# Reading a nanobody interface, one mutant at a time

The starting design is a 117-residue nanobody modelled against a putative U6 snRNA-associated Sm-like protein from Hamiltosporidium. Every structure and binding change here is computed, not measured.

Target: MYPLTLIRISKGKNIEVELKNNDIYEGQLIECDLLMNMHLSTVVVKSLSKDPYFLEDCFLKGSVIKFVKLKENAMNKQEILEKRSQKNKVK

Starting nanobody: QVQLQESGGGLVQPGGSLRLSCAASGFTFSSANARWYRQAPGEEREFVAFIFKDGSLTNYADSVKGRFTISRDNGKNTLYLQMNSLKPEDTAVYFCVAGRLGGSPSWGQGTQVTVSS

The two are predicted to dock like this:
């Protein structure tokens, strides 16, 4: 699990967000506030119960987010932070 | 080095057609979602079309639905925009945009499309 600060520095990058209902949102992080409310753009929603679909913009309340998945490019900064702190959780 | 190079723009009469191409290099294009934006003089950039990395999902701005078709050939690292029934309102610089999960989107330099009667 990432600290909120690491998520917020991924602004502008494509990220993956899994919601508590298990839907997966893949899109560009436009903004993330201190309550983990997020604005994503160009989002593909992957649902277990429906075919995938597209949203030009979506706004997610932090309260519905289960976890955030950052990939290799954002991981460079995350890897640096993890090396400076203990490492037993990532992703 | 990541590069996106658009081509295929030009001057065309209303009702005409153009096909834009975007050649991608310096990254694994088949892992990147891709899209087209356009920008008319004095206006903000406007979303045009989106295509998922494997080609299985597309979406269009309402203003171009039924007239434009986005496609990709991952074997050739190329993104396409087929533009039919062109209108003067479609006049703009068209940008190719692509980005992999975990990366920032890369932008091409743009290609001018001018639709003039």
């Amino acid at each position: 699990m990432y600290p909120l600060t690491l998520i917020r520095i991924s602004k502008g990058k494509n990220i993956e967000v899994e919601l508590k209902n298990n839907d997966i949102y893949e899109g560009q992080l436009i903004e993330c506030d201190l309550l983990m409310n997020m604005h994503l753009s160009t989002v593909v929603v992957k649902s277990l119960s429906k075919d995938p679909y597209f949203l030009e913009d979506c706004f997610l309340k932090g309260s519905v987010i289960k976890f955030v998945k950052l990939k290799e490019n954002a991981m460079n900064k995350q890897e640096i932070l993890e090396k400076r702190s203990q490492k037993n959780k990532v992703k | 080095q990541v590069q996106l190079q658009e081509s295929g723009g030009g001057l065309v009469q209303p009702g005409g057609s153009l096909r834009l191409s975007c050649a991608a290099s310096g990254f694994t294009f088949s892992s990147a979602n891709a899209r087209w934006y356009r920008q008319a003089p004095g206006e903000e950039r406007e979303f045009v079309a989106f295509i998922f990395k494997d080609g299985s999902l597309t979406n269009y701005a309402d203003s171009v639905k039924g007239r434009f078709t986005i496609s990709r050939d991952n074997g050739k690292n190329t993104l396409y925009l087929q533009m039919n029934s062109l209108k003067p309102e479609d006049t703009a610089v068209y940008f190719c945009v692509a980005g992999r999960l975990g990366g920032s989107p890369s932008w091409g330099q743009g290609t001018q499309v001018t639709v003039s009667s």

Numbering runs sequentially along each chain, not by an antibody scheme. The binder's CDR3 hydrogen-bonds through its backbone to target strand residue N14. CDR2 and framework residue F47 cover the patch around target V44 and F54, while CDR1 reaches target E26, Q28 and T42. Each mutant is built on the incumbent, the best design so far, and compared with it.

## 1. G102->L

In CDR3, G102 makes a backbone-to-backbone hydrogen bond with target N14. True or false: G102->L is predicted to bind less tightly than the incumbent.

True. No reliable pose emerges, so there are no contacts to explain the loss.

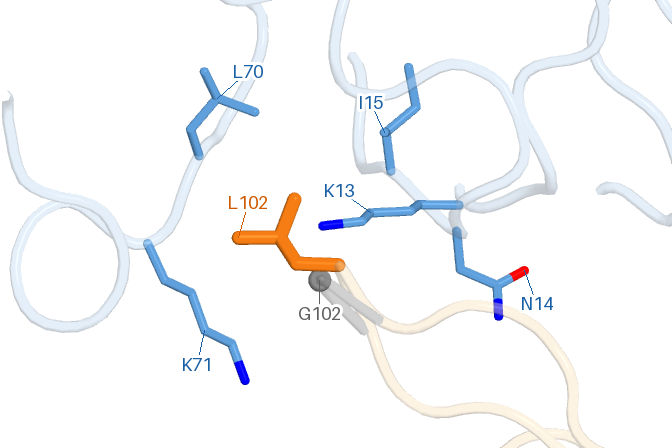
G102->L near target N14, I15 and K71, with the old side chain gray, the new one orange and target residues blue. Dashes in these pictures mark polar contacts in a single prediction; only those that persist from model to model count as bonds in the text.

## 2. K53->R + N59->W + G102->L + P105->Q

Binder K53 grazes target E26, N59 rests on target F54, G102 bonds to target N14, and P105 lies against target Q28. Does this set sacrifice predicted binding strength?

No, strength is about preserved, and the incumbent stays. R53 forms a salt bridge with target E26 but nears the like-charged K46, and Q105 bonds to target N14. L102 keeps its backbone bond and touches target L70, K71 and E72, so leucine can fit here in some contexts.

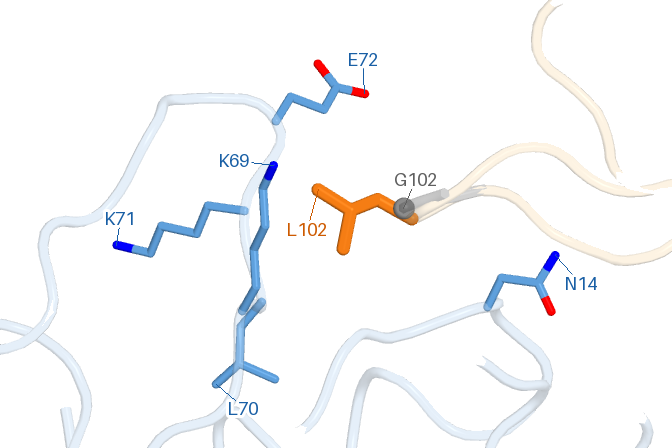
G102->L with target N14, L70, K71 and E72.

## 3. F50->Q

F50, in CDR2, packs against target V44 and F54. Does F50->Q reduce the binder's modelled hold?

Yes, the hold is reduced, and no dependable pose is found. A polar amide is probably a poor substitute for a ring on this hydrophobic patch.

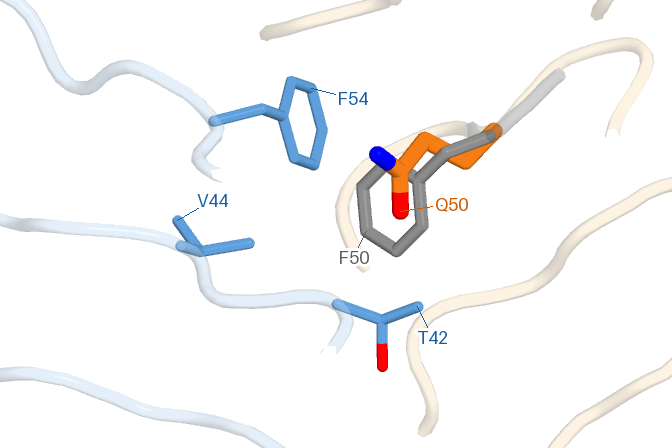
F50->Q with target T42, V44 and F54.

## 4. N59->E + L101->Y + G102->A + P105->S

Binder N59 touches target F54, while L101 lies across target I15, E16 and K71. G102 and P105 meet target N14 and Q28, respectively. Might this mutant be expected to bind more poorly?

Yes, much poorer binding is expected. The pose is uncertain, and no single mutation can be blamed.

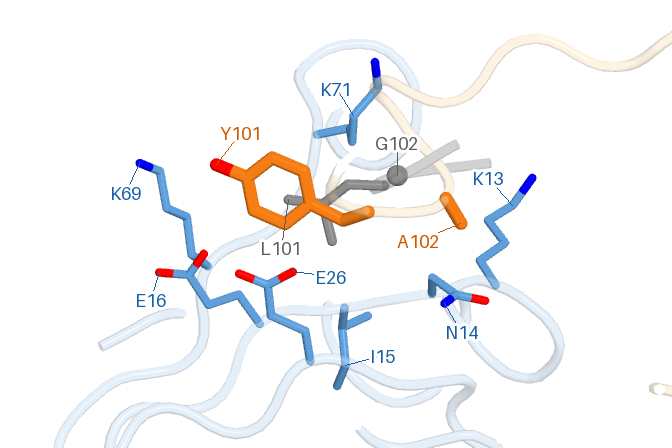
L101->Y + G102->A near target N14, I15, E16 and K71.

## 5. G103->A

The backbone of CDR3's G103 hydrogen-bonds to target N14. Is G103->A expected to increase affinity?

Yes, and this mutant becomes the incumbent. A103 keeps those bonds, and binder G99 gains a backbone bond to the same asparagine. Alanine is less flexible than glycine and may steady the loop.

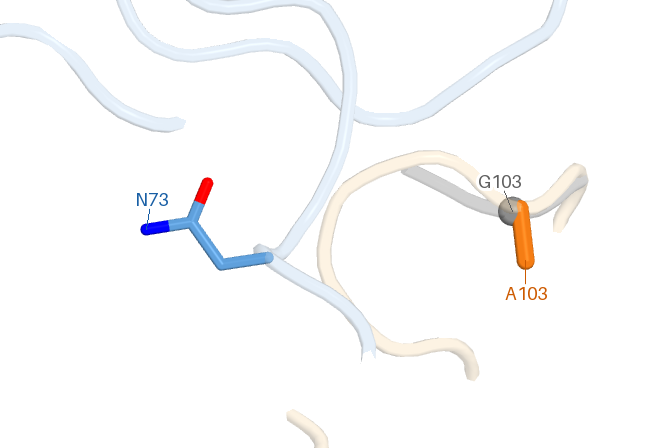
G103->A with target N73.

## 6. S104->A

S104, next along CDR3, only brushes target G12 and K13. Does S104->A help or harm predicted binding?

Neither, really, so serine stays. Alanine makes the same faint contact, suggesting that the hydroxyl contributes little.

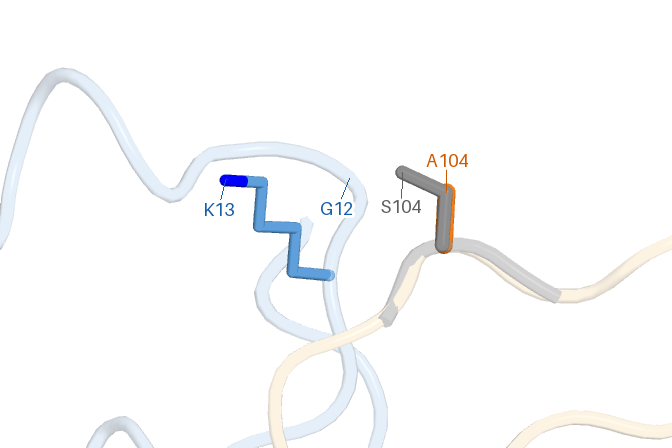
S104->A with target G12 and K13.

## 7. S104->R

The same serine, at the fringe of target G12 and K13, now becomes arginine. True or false: this mutant is predicted to bind less tightly.

False; it binds more tightly in the model and takes over as incumbent. R104 packs against both residues and hydrogen-bonds to the backbone of target K11. Its reach apparently outweighs the nearby positive charge of target K13.

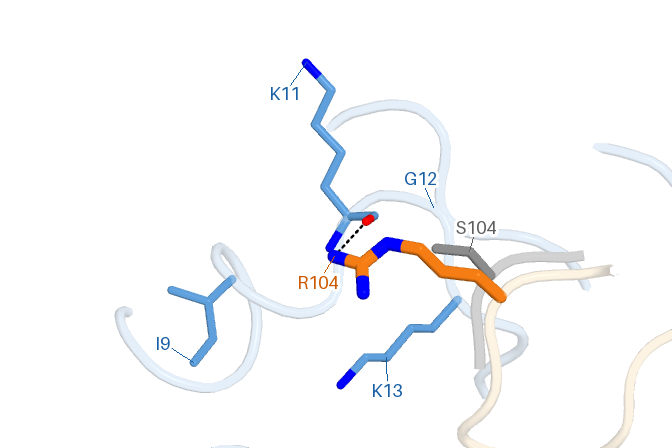
S104->R with target K11, G12 and K13.

## 8. F52->Y

Binder F52, in CDR2, rests on target V44. Does F52->Y sacrifice computed binding strength?

No, strength improves, and the mutation is kept. The ring stays on V44 while the added hydroxyl bonds to target E26, probably gaining a polar contact at no cost in packing.

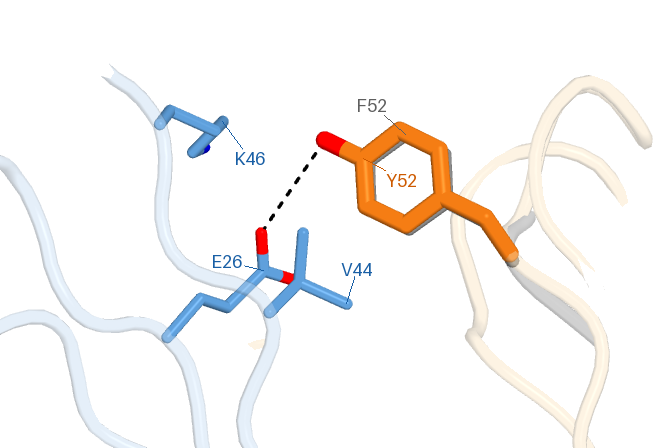
F52->Y with target E26, V44 and K46.

## 9. N33->Q + R35->L + G99->R + L101->F

In CDR1, N33 bonds to target E26, and R35 to target Q28 and T42. In CDR3, G99 bonds to target N14, and L101 covers target I15, E16, K69, K71 and E72. Do these mutations loosen the predicted hold?

Yes, greatly. Both CDR1 positions lose their hydrogen bonds, and the backbone bonds from binder positions 99 and 100 to target N14 vanish. R99's new bonds to target T42 apparently cannot compensate, though the individual effects are inseparable.

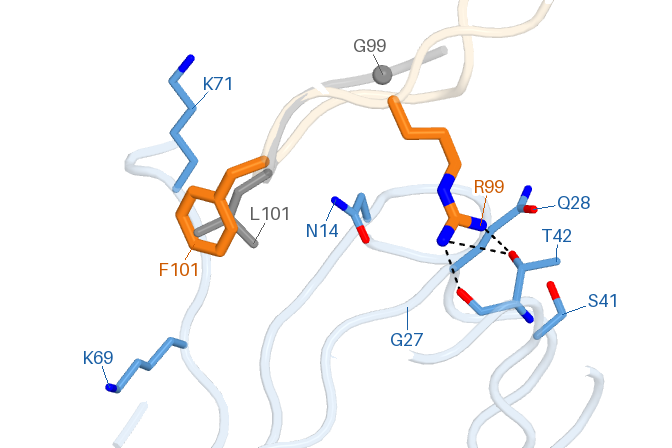
L101->F + G99->R near target N14, T42, K69 and K71.

## 10. S31->E + Y52->R + L57->Y + L101->V

Binder S31 has no lasting contact, Y52 meets target E26 and V44, L57 covers target V44, Y53 and F54, and L101 lies on the patch around target I15. Might poorer binding be expected?

Yes, far poorer, with no trustworthy pose. Three packing residues change together, leaving the cause unresolved.

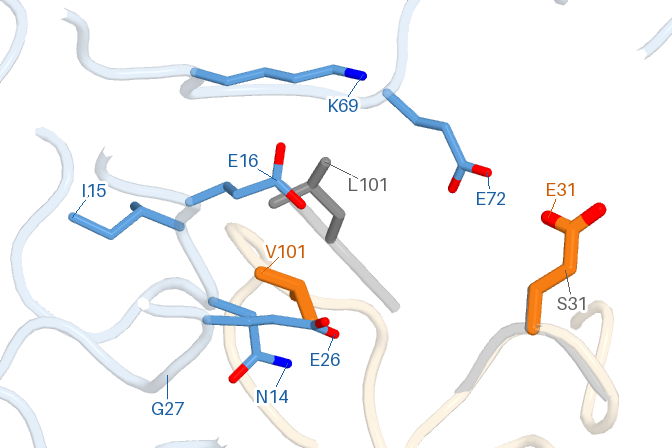
L101->V + S31->E laid onto the earlier design's pose, near target I15, E16 and E26.

## 11. K53->R + R100->I + L101->F + A103->Y

Binder K53 skims target E26, and L101 packs around target I15. R100 and A103 bond through their backbones to target N14, and R100 also forms a salt bridge with target E72. Is this set expected to increase affinity?

Yes, and all four mutations carry forward. R53 forms a salt bridge with target E26, F101 adds target L70 while leaving E72, and Y103 packs on target K71. I100 gives up the salt bridge but keeps its backbone bond. Broader aromatic packing may help, but the credit belongs to the group.

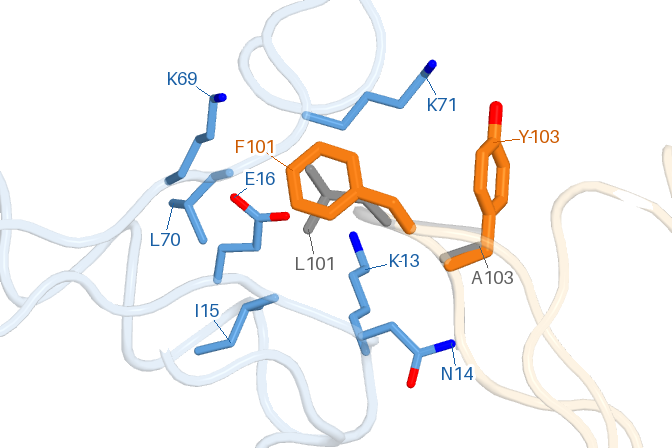
L101->F + A103->Y with target N14, I15, L70 and K71.

## 12. F101->N

Binder F101 spans target I15, E16, K69, L70 and K71. Does F101->N help or harm modelled binding?

It harms. N101 bonds to the backbone of target I15 but packs only against I15 and K71, and binder I100 loses its bond to target N14. Nonpolar coverage seems worth more here than a new hydrogen bond.

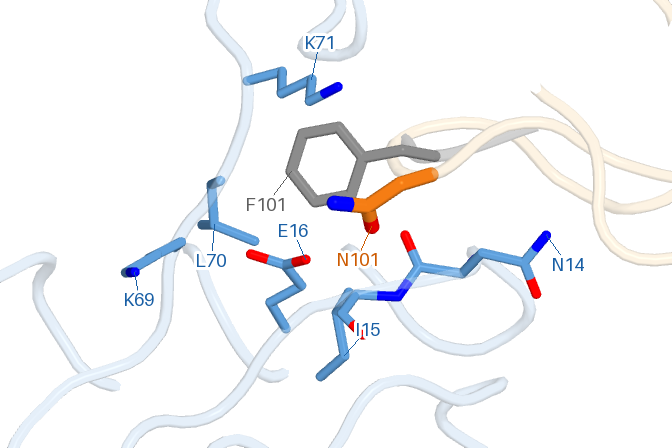
F101->N with target I15, E16, K69, L70 and K71.

## 13. F50->L

Binder F50 still bridges target V44 and F54. True or false: F50->L is predicted to bind less tightly.

True, by a wide margin. Leucine reaches only F54, and binder N33 loses its bond to target E26. Hydrophobicity alone appears insufficient without the ring's size and shape.

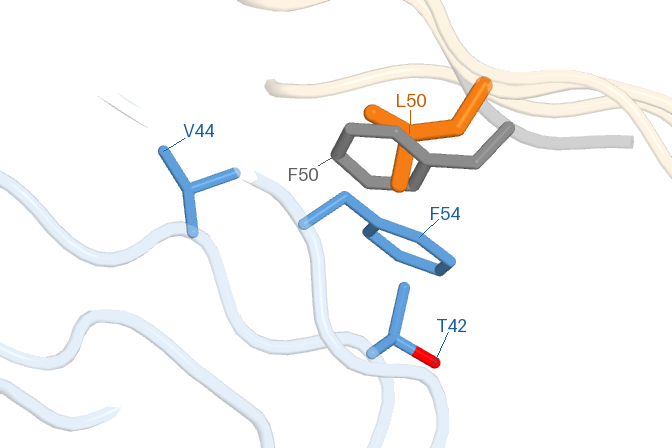
F50->L with target T42, V44 and F54.

## 14. R35->H + F50->W + Y103->D + R104->D

Binder R35 meets target Q28 and T42, and F50 covers target V44 and F54. Y103 contacts target N14 and K71, while R104 engages target K11, G12 and K13. Does this set sacrifice predicted strength?

Yes, heavily, and no convincing pose remains. Aspartates might seem suited to the target's lysines, but any benefit is hidden among four changes to interface residues.

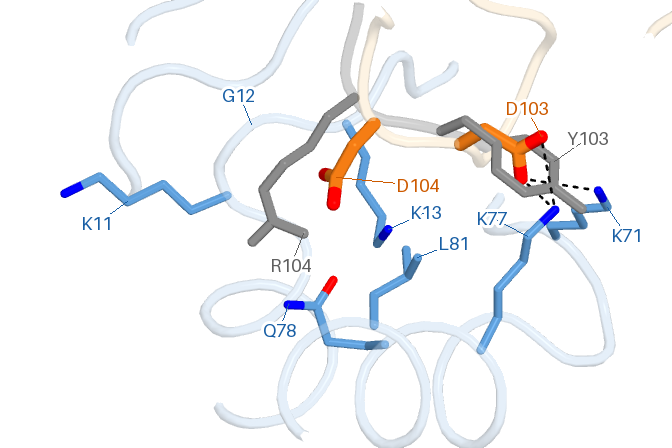
Y103->D + R104->D near target K11, K13 and K71.

## 15. L57->D

L57, in CDR2, packs against target V44 and Y53. Does L57->D reduce the computed hold?

Yes, sharply, and the binder cannot be placed reliably. Putting a charge against this hydrophobic surface probably costs both packing and favorable contact with water.

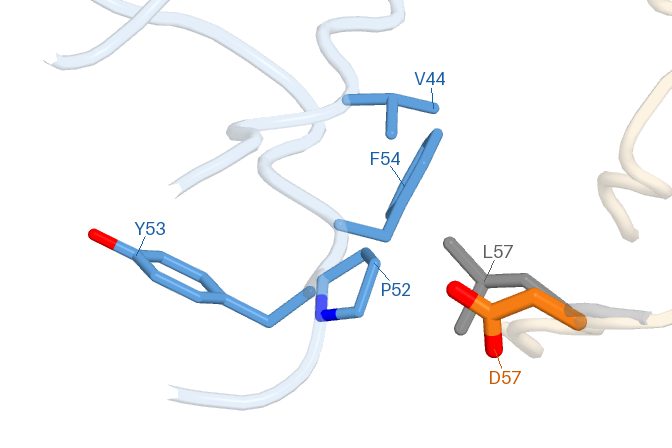
L57->D laid onto the earlier design's pose, near target V44, Y53 and F54.

## 16. Y52->S + G99->T + I100->R + F101->L

Binder Y52 engages target E26 and V44, G99 and I100 bond to target N14, and F101 covers the patch around target I15. Might this mutant be expected to bind more poorly?

Yes, much more poorly. S52 has no stable contact, both backbone bonds disappear, L101 misses target L70, and binder R35 loses its bond to target Q28. The loss is probably shared.

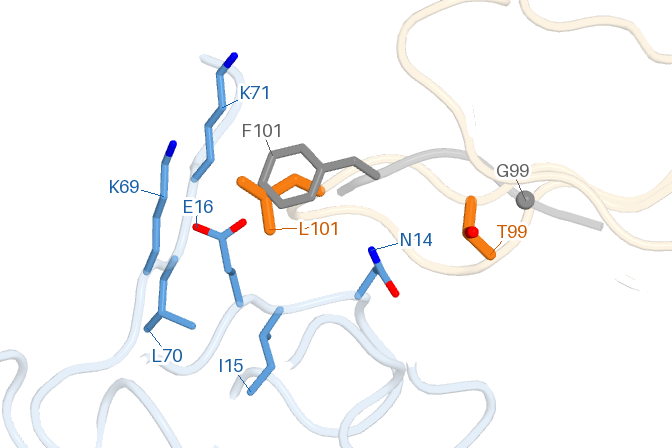
F101->L + G99->T with target N14, I15, L70 and K71.

## 17. N59->Y

N59, in CDR2, lies against target F54. Is N59->Y expected to increase affinity?

No; little change is expected, so asparagine stays. Tyrosine touches the same residue, and its ring seems to add nothing.

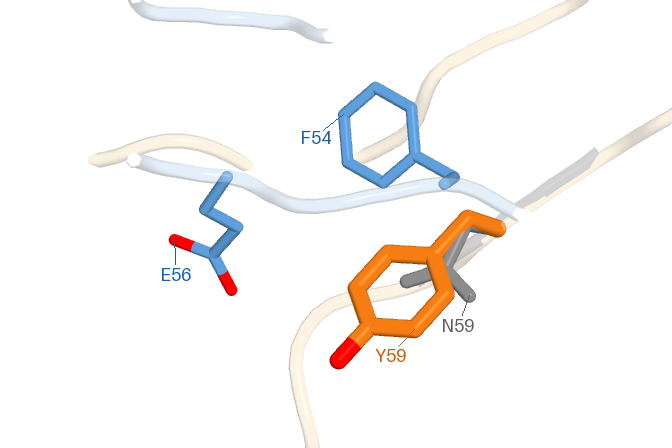
N59->Y with target F54 and E56.

## What the target wants

The best design is the mutant from trial 11. It carries F52->Y + K53->R + R100->I + L101->F + G103->Y + S104->R and is predicted to bind far better than the start, with a confidently modelled interface.

Final nanobody: QVQLQESGGGLVQPGGSLRLSCAASGFTFSSANARWYRQAPGEEREFVAFIYRDGSLTNYADSVKGRFTISRDNGKNTLYLQMNSLKPEDTAVYFCVAGIFGYRPSWGQGTQVTVSS

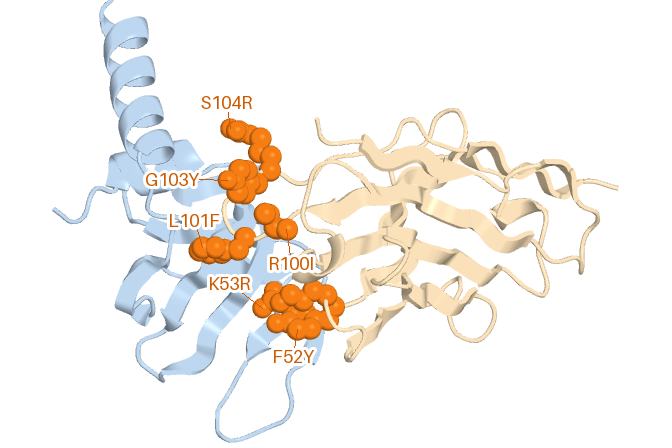
The final complex, with the target pale blue, the binder pale orange and side chains that differ from the start as orange spheres.

The predictions favor a CDR3 whose backbone bonds to target N14, with a large nonpolar residue at binder 101 and a long-reaching arginine at 104. Around target V44, they favor phenylalanine at binder 50, leucine at 57, and tyrosine at 52, which also bonds to target E26. Binder N33, R35, R53 and Y103 belong to the best design, though none is tested alone, and position 59 tolerates an aromatic ring without gain.

The predictions argue against shrinking binder F50, putting small polar or charged side chains on the hydrophobic patches, and disturbing the backbone bonds to target N14.